The starting design was a 121-residue nanobody modelled against a DUF6538 domain-containing protein from Azospirillum. It sat mainly along a helical face of the target, with CDR2 reaching toward the neighbouring strands. All structures were predicted, and every effect on binding was computed from them rather than measured.

Target: MSSYLKRKGDRMVFRRRIPQSLIARFGRSKLAISLGDLGPRAARAKARALAAQSDELFSMVSRNLHLSPPK

Starting design: QVQLVESGGGLVQAGGSLRLSCAASGFTFGNYLFWWYRQAPGKEREWVAAIHSMLPVSWYADSVKGRFTISRDNAKNTVYLQMNSLKPEDTAVYYCNVQNRPGIGQQHDYWGQGTQVTVSA

Predicted structure:
């Protein structure tokens, strides 16, 4: 399975598609997080951690999507 | 126990700027979402901006996008809301909120006392 790791110029970027139901909330279709100049092994490890963290982020925001703020 | 204390509100003319702070204490280490909400008299409380406790991810309500910036300083356990180009419509009590990681079964929200922002025409 390809990681969420992408090359942008001379740097590596974690890039992940935002679930369609959340795009309006985030105002963007993708998360992009610079990894700086990490080597390939370190970049893959960081990307795995970011994937898990973004899973949790999407879950947290998704739970609020169907609720307006309390009156 | 989690405590959130907002500060930085006040009276400002339209077009002006204010910076709100939310000092947080009592957190266990983990993933949280920090939110700024606001509530004008007679209106529903609405979210304004949010930032993740660890990821460099933030987002804004359409009504404030481009004018407001949320940020955090982890060393100070403080979240900020920089409000530029303020309009009378921004007049409200502004609340800091922390949303806990939603576990199966429970979601925990913590709220500050609020700070008043008044924007005169």
């Amino acid at each position: 399975m390809s990681s969420y790791l992408k090359r942008k110029g001379d740097r590596m970027v974690f890039r992940r598609r935002i679930p369609q139901s959340l795009i309006a909330r985030f105002g963007r279709s993708k998360l992009a997080i610079s990894l700086g100049d990490l080597g390939p092994r370190a970049a893959r490890a960081k990307a795995r951690a970011l994937a898990a963290q973004s899973d949790e982020l999407f879950s947290m925001v998704s739970r609020n999507l169907h609720l307006s703020p309390p009156k | 126990q989690v405590q959130l204390v907002e500060s930085g509100g006040g009276l400002v003319q339209a077009g002006g700027s204010l910076r709100l702070s939310c000092a947080a204490s009592g957190f266990t280490f983990g993933n949280y979402l920090f939110w700024w909400y606001r509530q004008a008299p007679g209106k529903e409380r609405e979210w304004v901006a949010a930032i993740h406790s660890m990821l460099p991810v933030s987002w804004y309500a359409d009504s404030v996008k481009g004018r407001f910036t949320i940020s955090r300083d982890n060393a100070k356990n403080t979240v900020y809301l920089q409000m530029n180009s303020l309009k009378p419509e921004d007049t409200a009590v502004y609340y800091c909120n922390v949303q806990n990681r939603p576990g199966i079964g429970q979601q925990h929200d913590y709220w500050g006392q609020g700070t008043q922002v008044t924007v005169s025409a």

Residues are numbered sequentially along each chain, not by an antibody scheme, and mutations always refer to the binder. In CDR2, H52, L55, P56, V57 and W59 covered a largely hydrophobic patch that included target F26, L31, I33, L57 and V61, while the S58 backbone hydrogen-bonded to target R28. L33 in CDR1 and Q99 and P102 in CDR3 surrounded target M60. Binder N31 and R101 engaged target E56 through a hydrogen bond and a salt bridge. Each variant was compared with the template, the best design up to that point.

Y32G+V57P scored far below the starting design and yielded no reliable pose. Y32 in CDR1 had only grazed target M60, whereas V57 in CDR2 had rested against target F26, L31 and L57. Glycine loosens a backbone and proline constrains it, so either could have disturbed its loop.

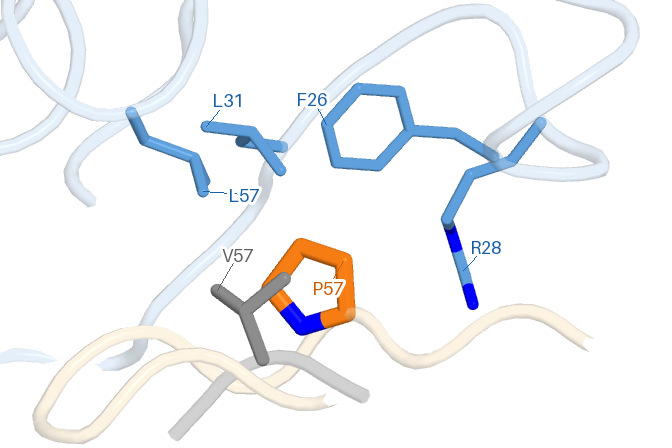
Close-up of V57P with target F26, R28, L31 and L57, showing the old side chain in gray, the new one in orange and target residues in blue. Throughout, dashed lines are the polar contacts of just the one model drawn; the text follows the consensus of the predictions, so the two can differ.

Q107D ranked higher and became the template. The CDR3 glutamine had only brushed target R63, but the aspartate lay against it. A negative charge beside the arginine plausibly outweighed the loss of two contacts, from binder V57 to target F26 and from binder P102 to target M60.

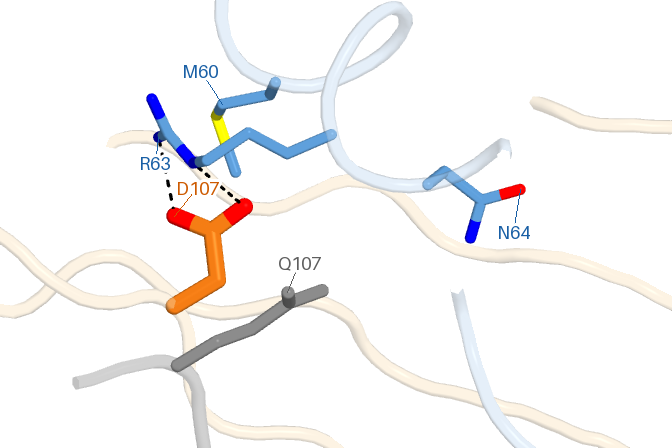
Q107D with target M60, R63 and N64.

Q99I was predicted to bind far worse. The CDR3 glutamine had both contacted target M60 and hydrogen-bonded to its backbone. Isoleucine cannot make that side-chain bond and lay against target N64 and L67 instead, while binder W35 and Y37 lost their hold on N64. New contacts elsewhere apparently could not replace this polar anchor.

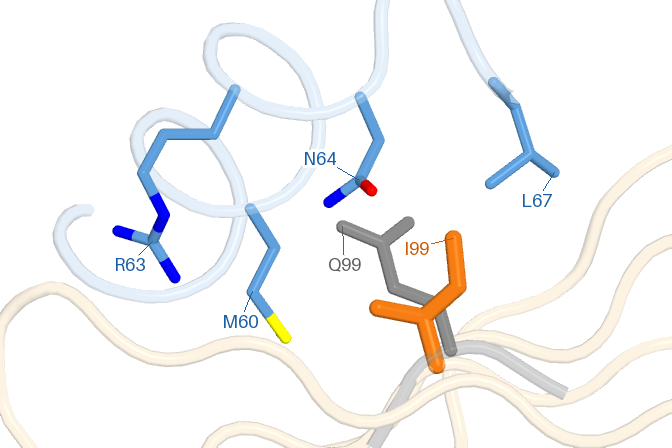
Q99I with target M60, R63, N64 and L67.

N97L+D109T scored above the template and replaced it. In CDR3, N97 had had no stable partner, and leucine made slight contact with target N64 and L67. Threonine touched target L67 less than D109 had. Less polar surroundings may suit that leucine, but the two contributions could not be separated.

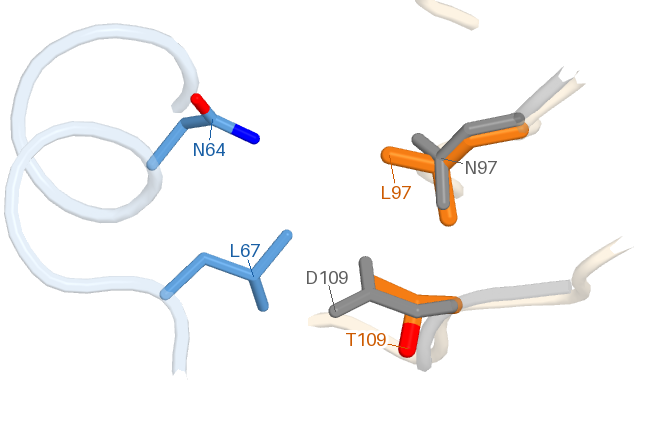
N97L+D109T with target N64 and L67.

V57Y+L97N ranked far lower, with no dependable pose. It put a large ring where the CDR2 valine had met target L31 and restored the original asparagine at 97. Crowding at 57 was a possible cause, although the reversion may have contributed.

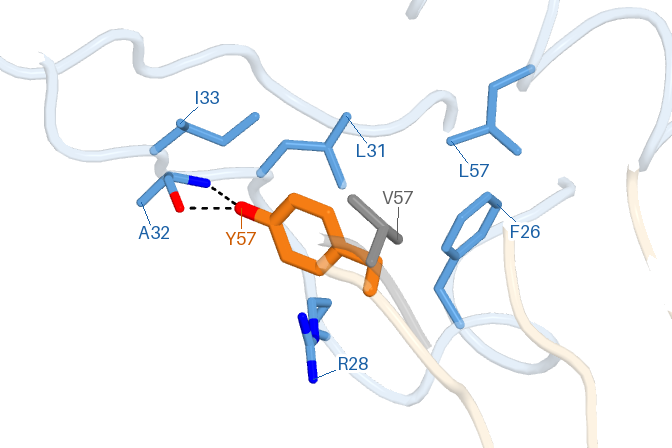
V57Y with target F26, R28, L31, A32, I33 and L57.

V57Q+W59R also scored far below the template and could not be placed with confidence. V57 had contacted target L31, and W59 had spanned target R25, F26, L57 and V61. Both replacements brought polar groups to a mostly nonpolar surface, and the arginine may also have been repelled by target R25 and R28.

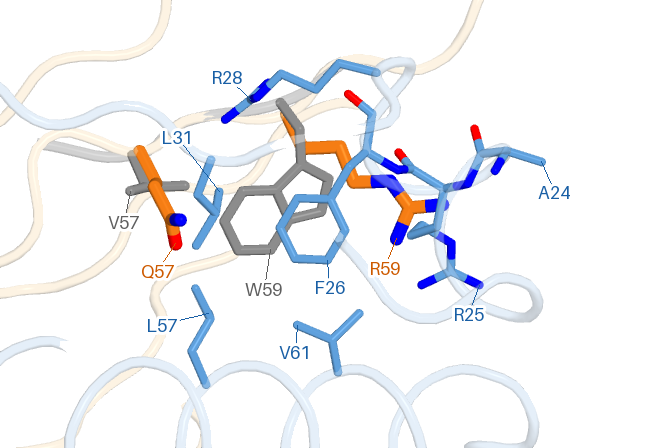
V57Q+W59R laid onto the earlier design's pose, with target A24, R25, F26, R28, L31, L57 and V61.

V57H alone was predicted to bind far worse, again without a reliable pose. Histidine is larger and more polar than the valine that had sat against target L31. This single mutation suggested that the site favors a compact aliphatic side chain, consistent with the earlier variants at 57.

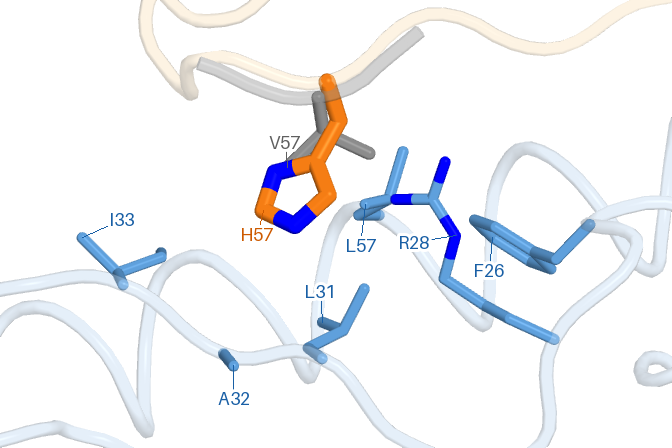
V57H with target F26, R28, L31, A32, I33 and L57.

L55R ranked far below the template and left the pose uncertain. The CDR2 leucine had lain against target Q53, near hydrophobic residues such as target I33 and L50. A long, charged side chain was probably hard to accommodate there.

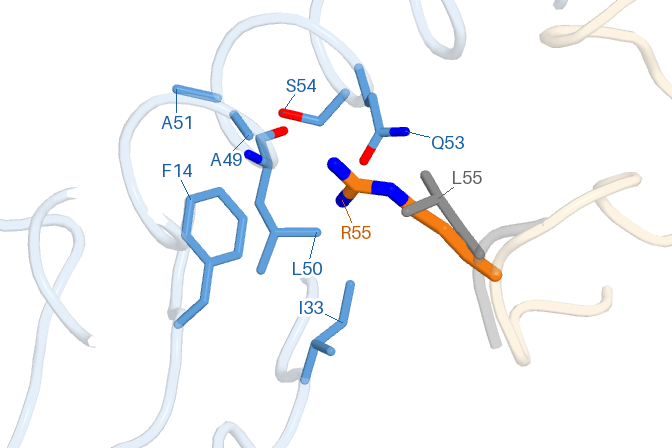
L55R laid onto the earlier design's pose, with target F14, I33, A49, L50, A51, Q53 and S54.

G105L scored below the template. The CDR3 glycine had skimmed target R63, and leucine found no lasting partner. The contacts explained little, though the loop may depend on the backbone freedom of glycine.

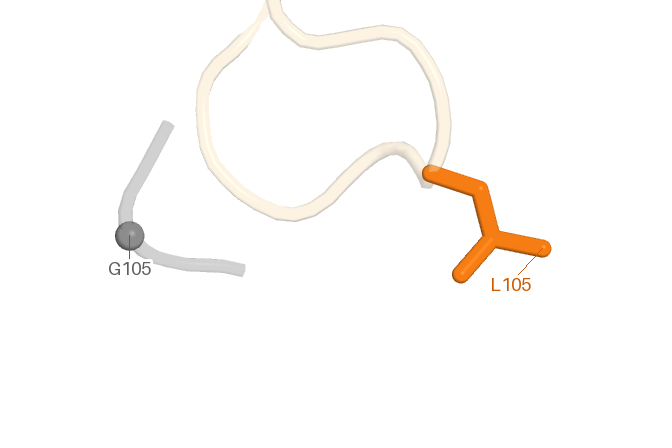
G105L with the old binder laid onto the new pose and no target residue close enough to be drawn.

With S58I+L97K, predicted binding was far worse. The pose shifted, the backbone hydrogen bond from position 58 in CDR2 to target R28 disappeared, and lysine lost the light contacts of L97 with target N64 and L67. Framework Y37 and R45 also let go of target N64 and P69, respectively. Either the added bulk or the added charge could have displaced the binder.

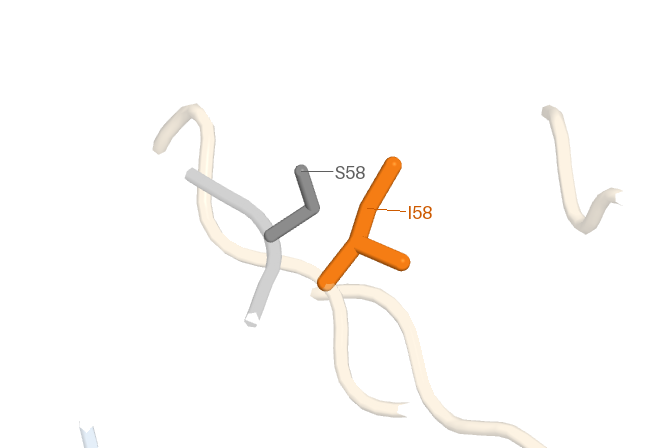
S58I, with no target residue close enough to be drawn.

L33I ranked about level with the template and was not carried forward. Both side chains contacted target L57 and M60, suggesting that this CDR1 position tolerates a change of branching when size and hydrophobicity are kept.

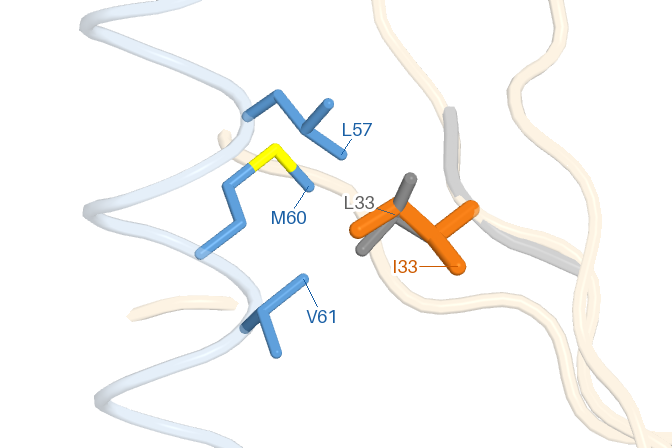
L33I with target L57, M60 and V61.

L97Y ranked lower. Tyrosine kept the marginal contact with target N64 but lost the one with target L67. The larger ring thus added no packing, and leucine appeared to fit this edge of the interface better.

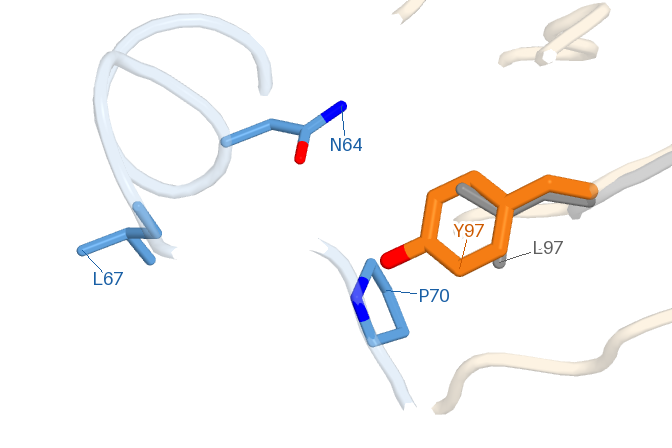
L97Y with target N64, L67 and P70.

S58T was predicted to bind better and became the template. Both residues made the same backbone hydrogen bond to target R28, so the contacts did not account for the gain. Threonine favors extended backbones and may have steadied this part of CDR2 while keeping a small side chain with a hydroxyl.

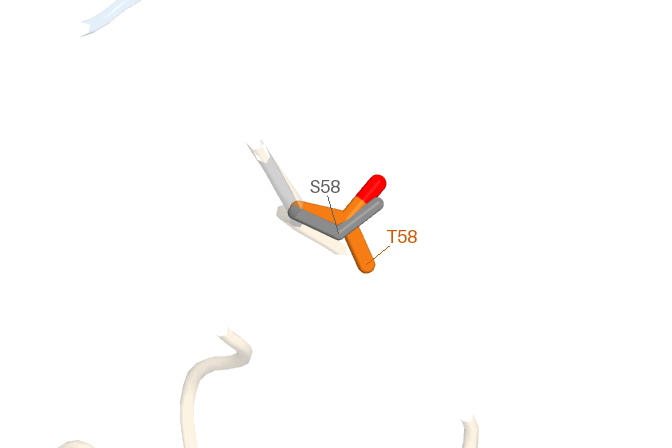
S58T, with no target residue close enough to be drawn.

H52Y+V57Y scored far below the new template, although both CDR2 tyrosines made additional contacts. Y52 kept target L57, added M60 and hydrogen-bonded to the Q53 backbone. Y57 extended from target L31 to R28 and I33 and hydrogen-bonded to the A32 backbone. However, binder Y37 lost its packing with target P69, as did binder W59 with target R25, so the two rings may have strained the wider fit.

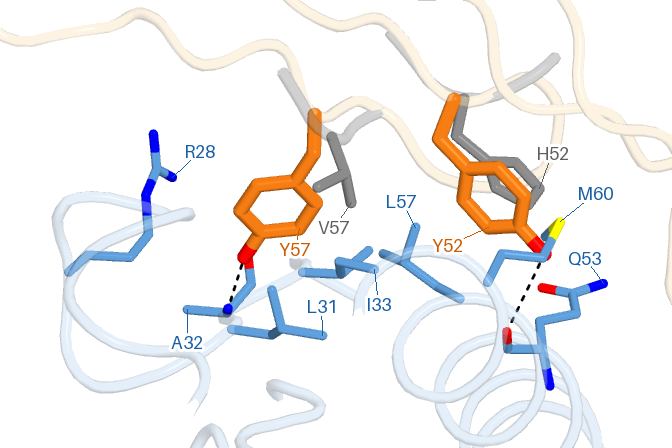
H52Y+V57Y with target R28, L31, A32, I33, Q53, L57 and M60.

H52Y by itself ranked lower than the template. Tyrosine again reached target M60 as well as L57. The same two contacts were lost, along with that between binder R45 and target P70, suggesting that the larger ring disturbed the seating of the framework. The drop was smaller than in the double mutant, implying a further cost from V57Y.

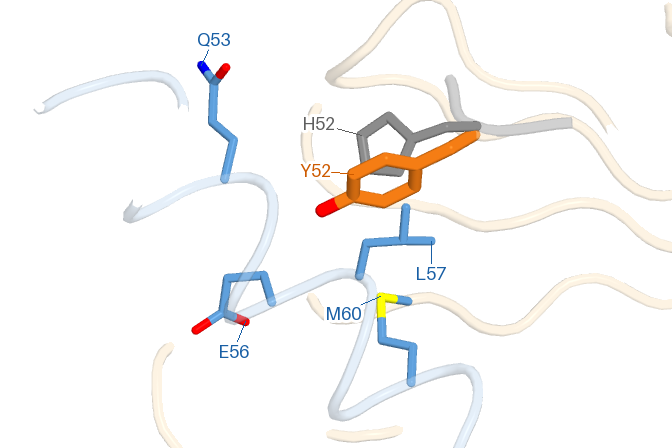
H52Y with target Q53, E56, L57 and M60.

Y32R+G105N was predicted to bind far worse. Arginine in CDR1 grazed target M60 much as tyrosine had, and N105 in CDR3 gained a backbone hydrogen bond to target R63. Binder Y37 lost target P69, but the contacts did not explain so large a fall. Altered loop shapes were a possible cause.

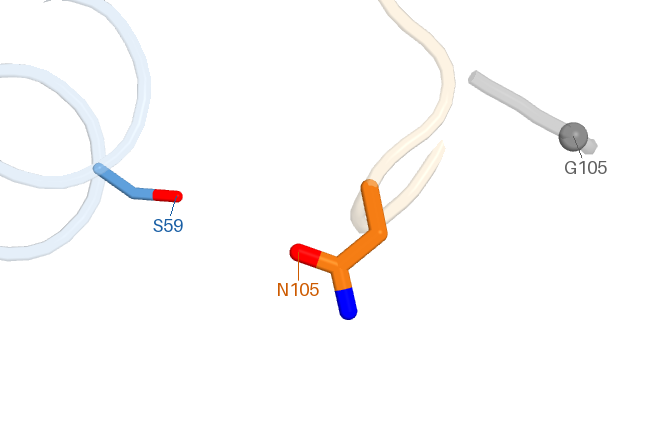
G105N with the old binder laid onto the new pose, beside target S59.

L55I+L97N ranked far lower. Isoleucine in CDR2 added target I33, L50 and L57 to the Q53 contact, and asparagine remained loosely against target N64 and L67, while binder Y37 again lost target P69. Neither mutation was tested alone, and the broader packing at 55 did not translate into better predicted binding.

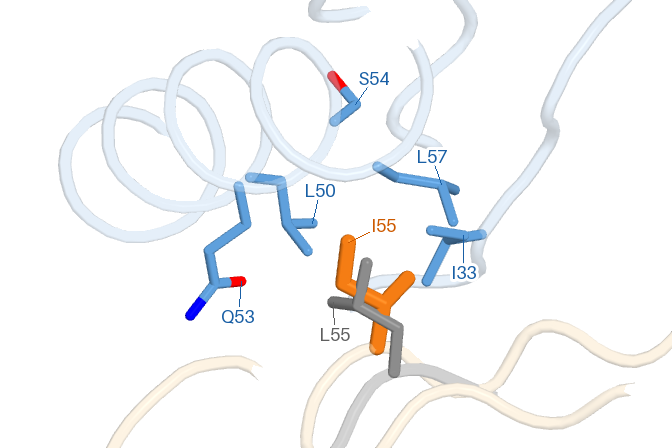
L55I with target I33, L50, Q53, S54 and L57.

The best design carried S58T+N97L+Q107D+D109T. It ranked far higher than the starting design and had a confidently predicted interface, in which binder D107 formed a salt bridge with target R63.

Final design: QVQLVESGGGLVQAGGSLRLSCAASGFTFGNYLFWWYRQAPGKEREWVAAIHSMLPVTWYADSVKGRFTISRDNAKNTVYLQMNSLKPEDTAVYYCLVQNRPGIGQDHTYWGQGTQVTVSA

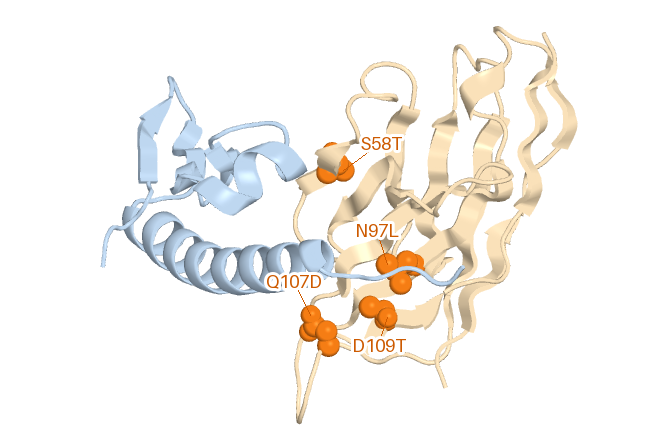
The whole final complex, with the target in pale blue, the binder in pale orange and side chains that differ from the start as orange spheres.

For this target, the predictions favor a closely fitted hydrophobic centre bordered by specific polar contacts. In CDR2, that means a compact valine at 57 against target L31, leucine at 55 beside target Q53, histidine rather than tyrosine at 52, and threonine at 58. The broad W59 ring covers target R25, F26, L57 and V61, and either leucine or isoleucine at binder 33 fits against target L57 and M60.

In CDR3, the predictions favor a hydrogen-bonding glutamine at 99 for the target M60 backbone, an acidic residue at 107 for target R63, glycine at 105, and leucine at 97 together with threonine at 109 near target L67. Binder N31 and R101 at target E56, and framework Y37, R45 and W111 at target P69 and its neighbours, complete the modelled interface, though none was mutated. The changes to avoid are bulky or polar replacements at 57, arginine at 55, a nonpolar residue at 99, and larger side chains that add local contacts while pulling the framework away from the target.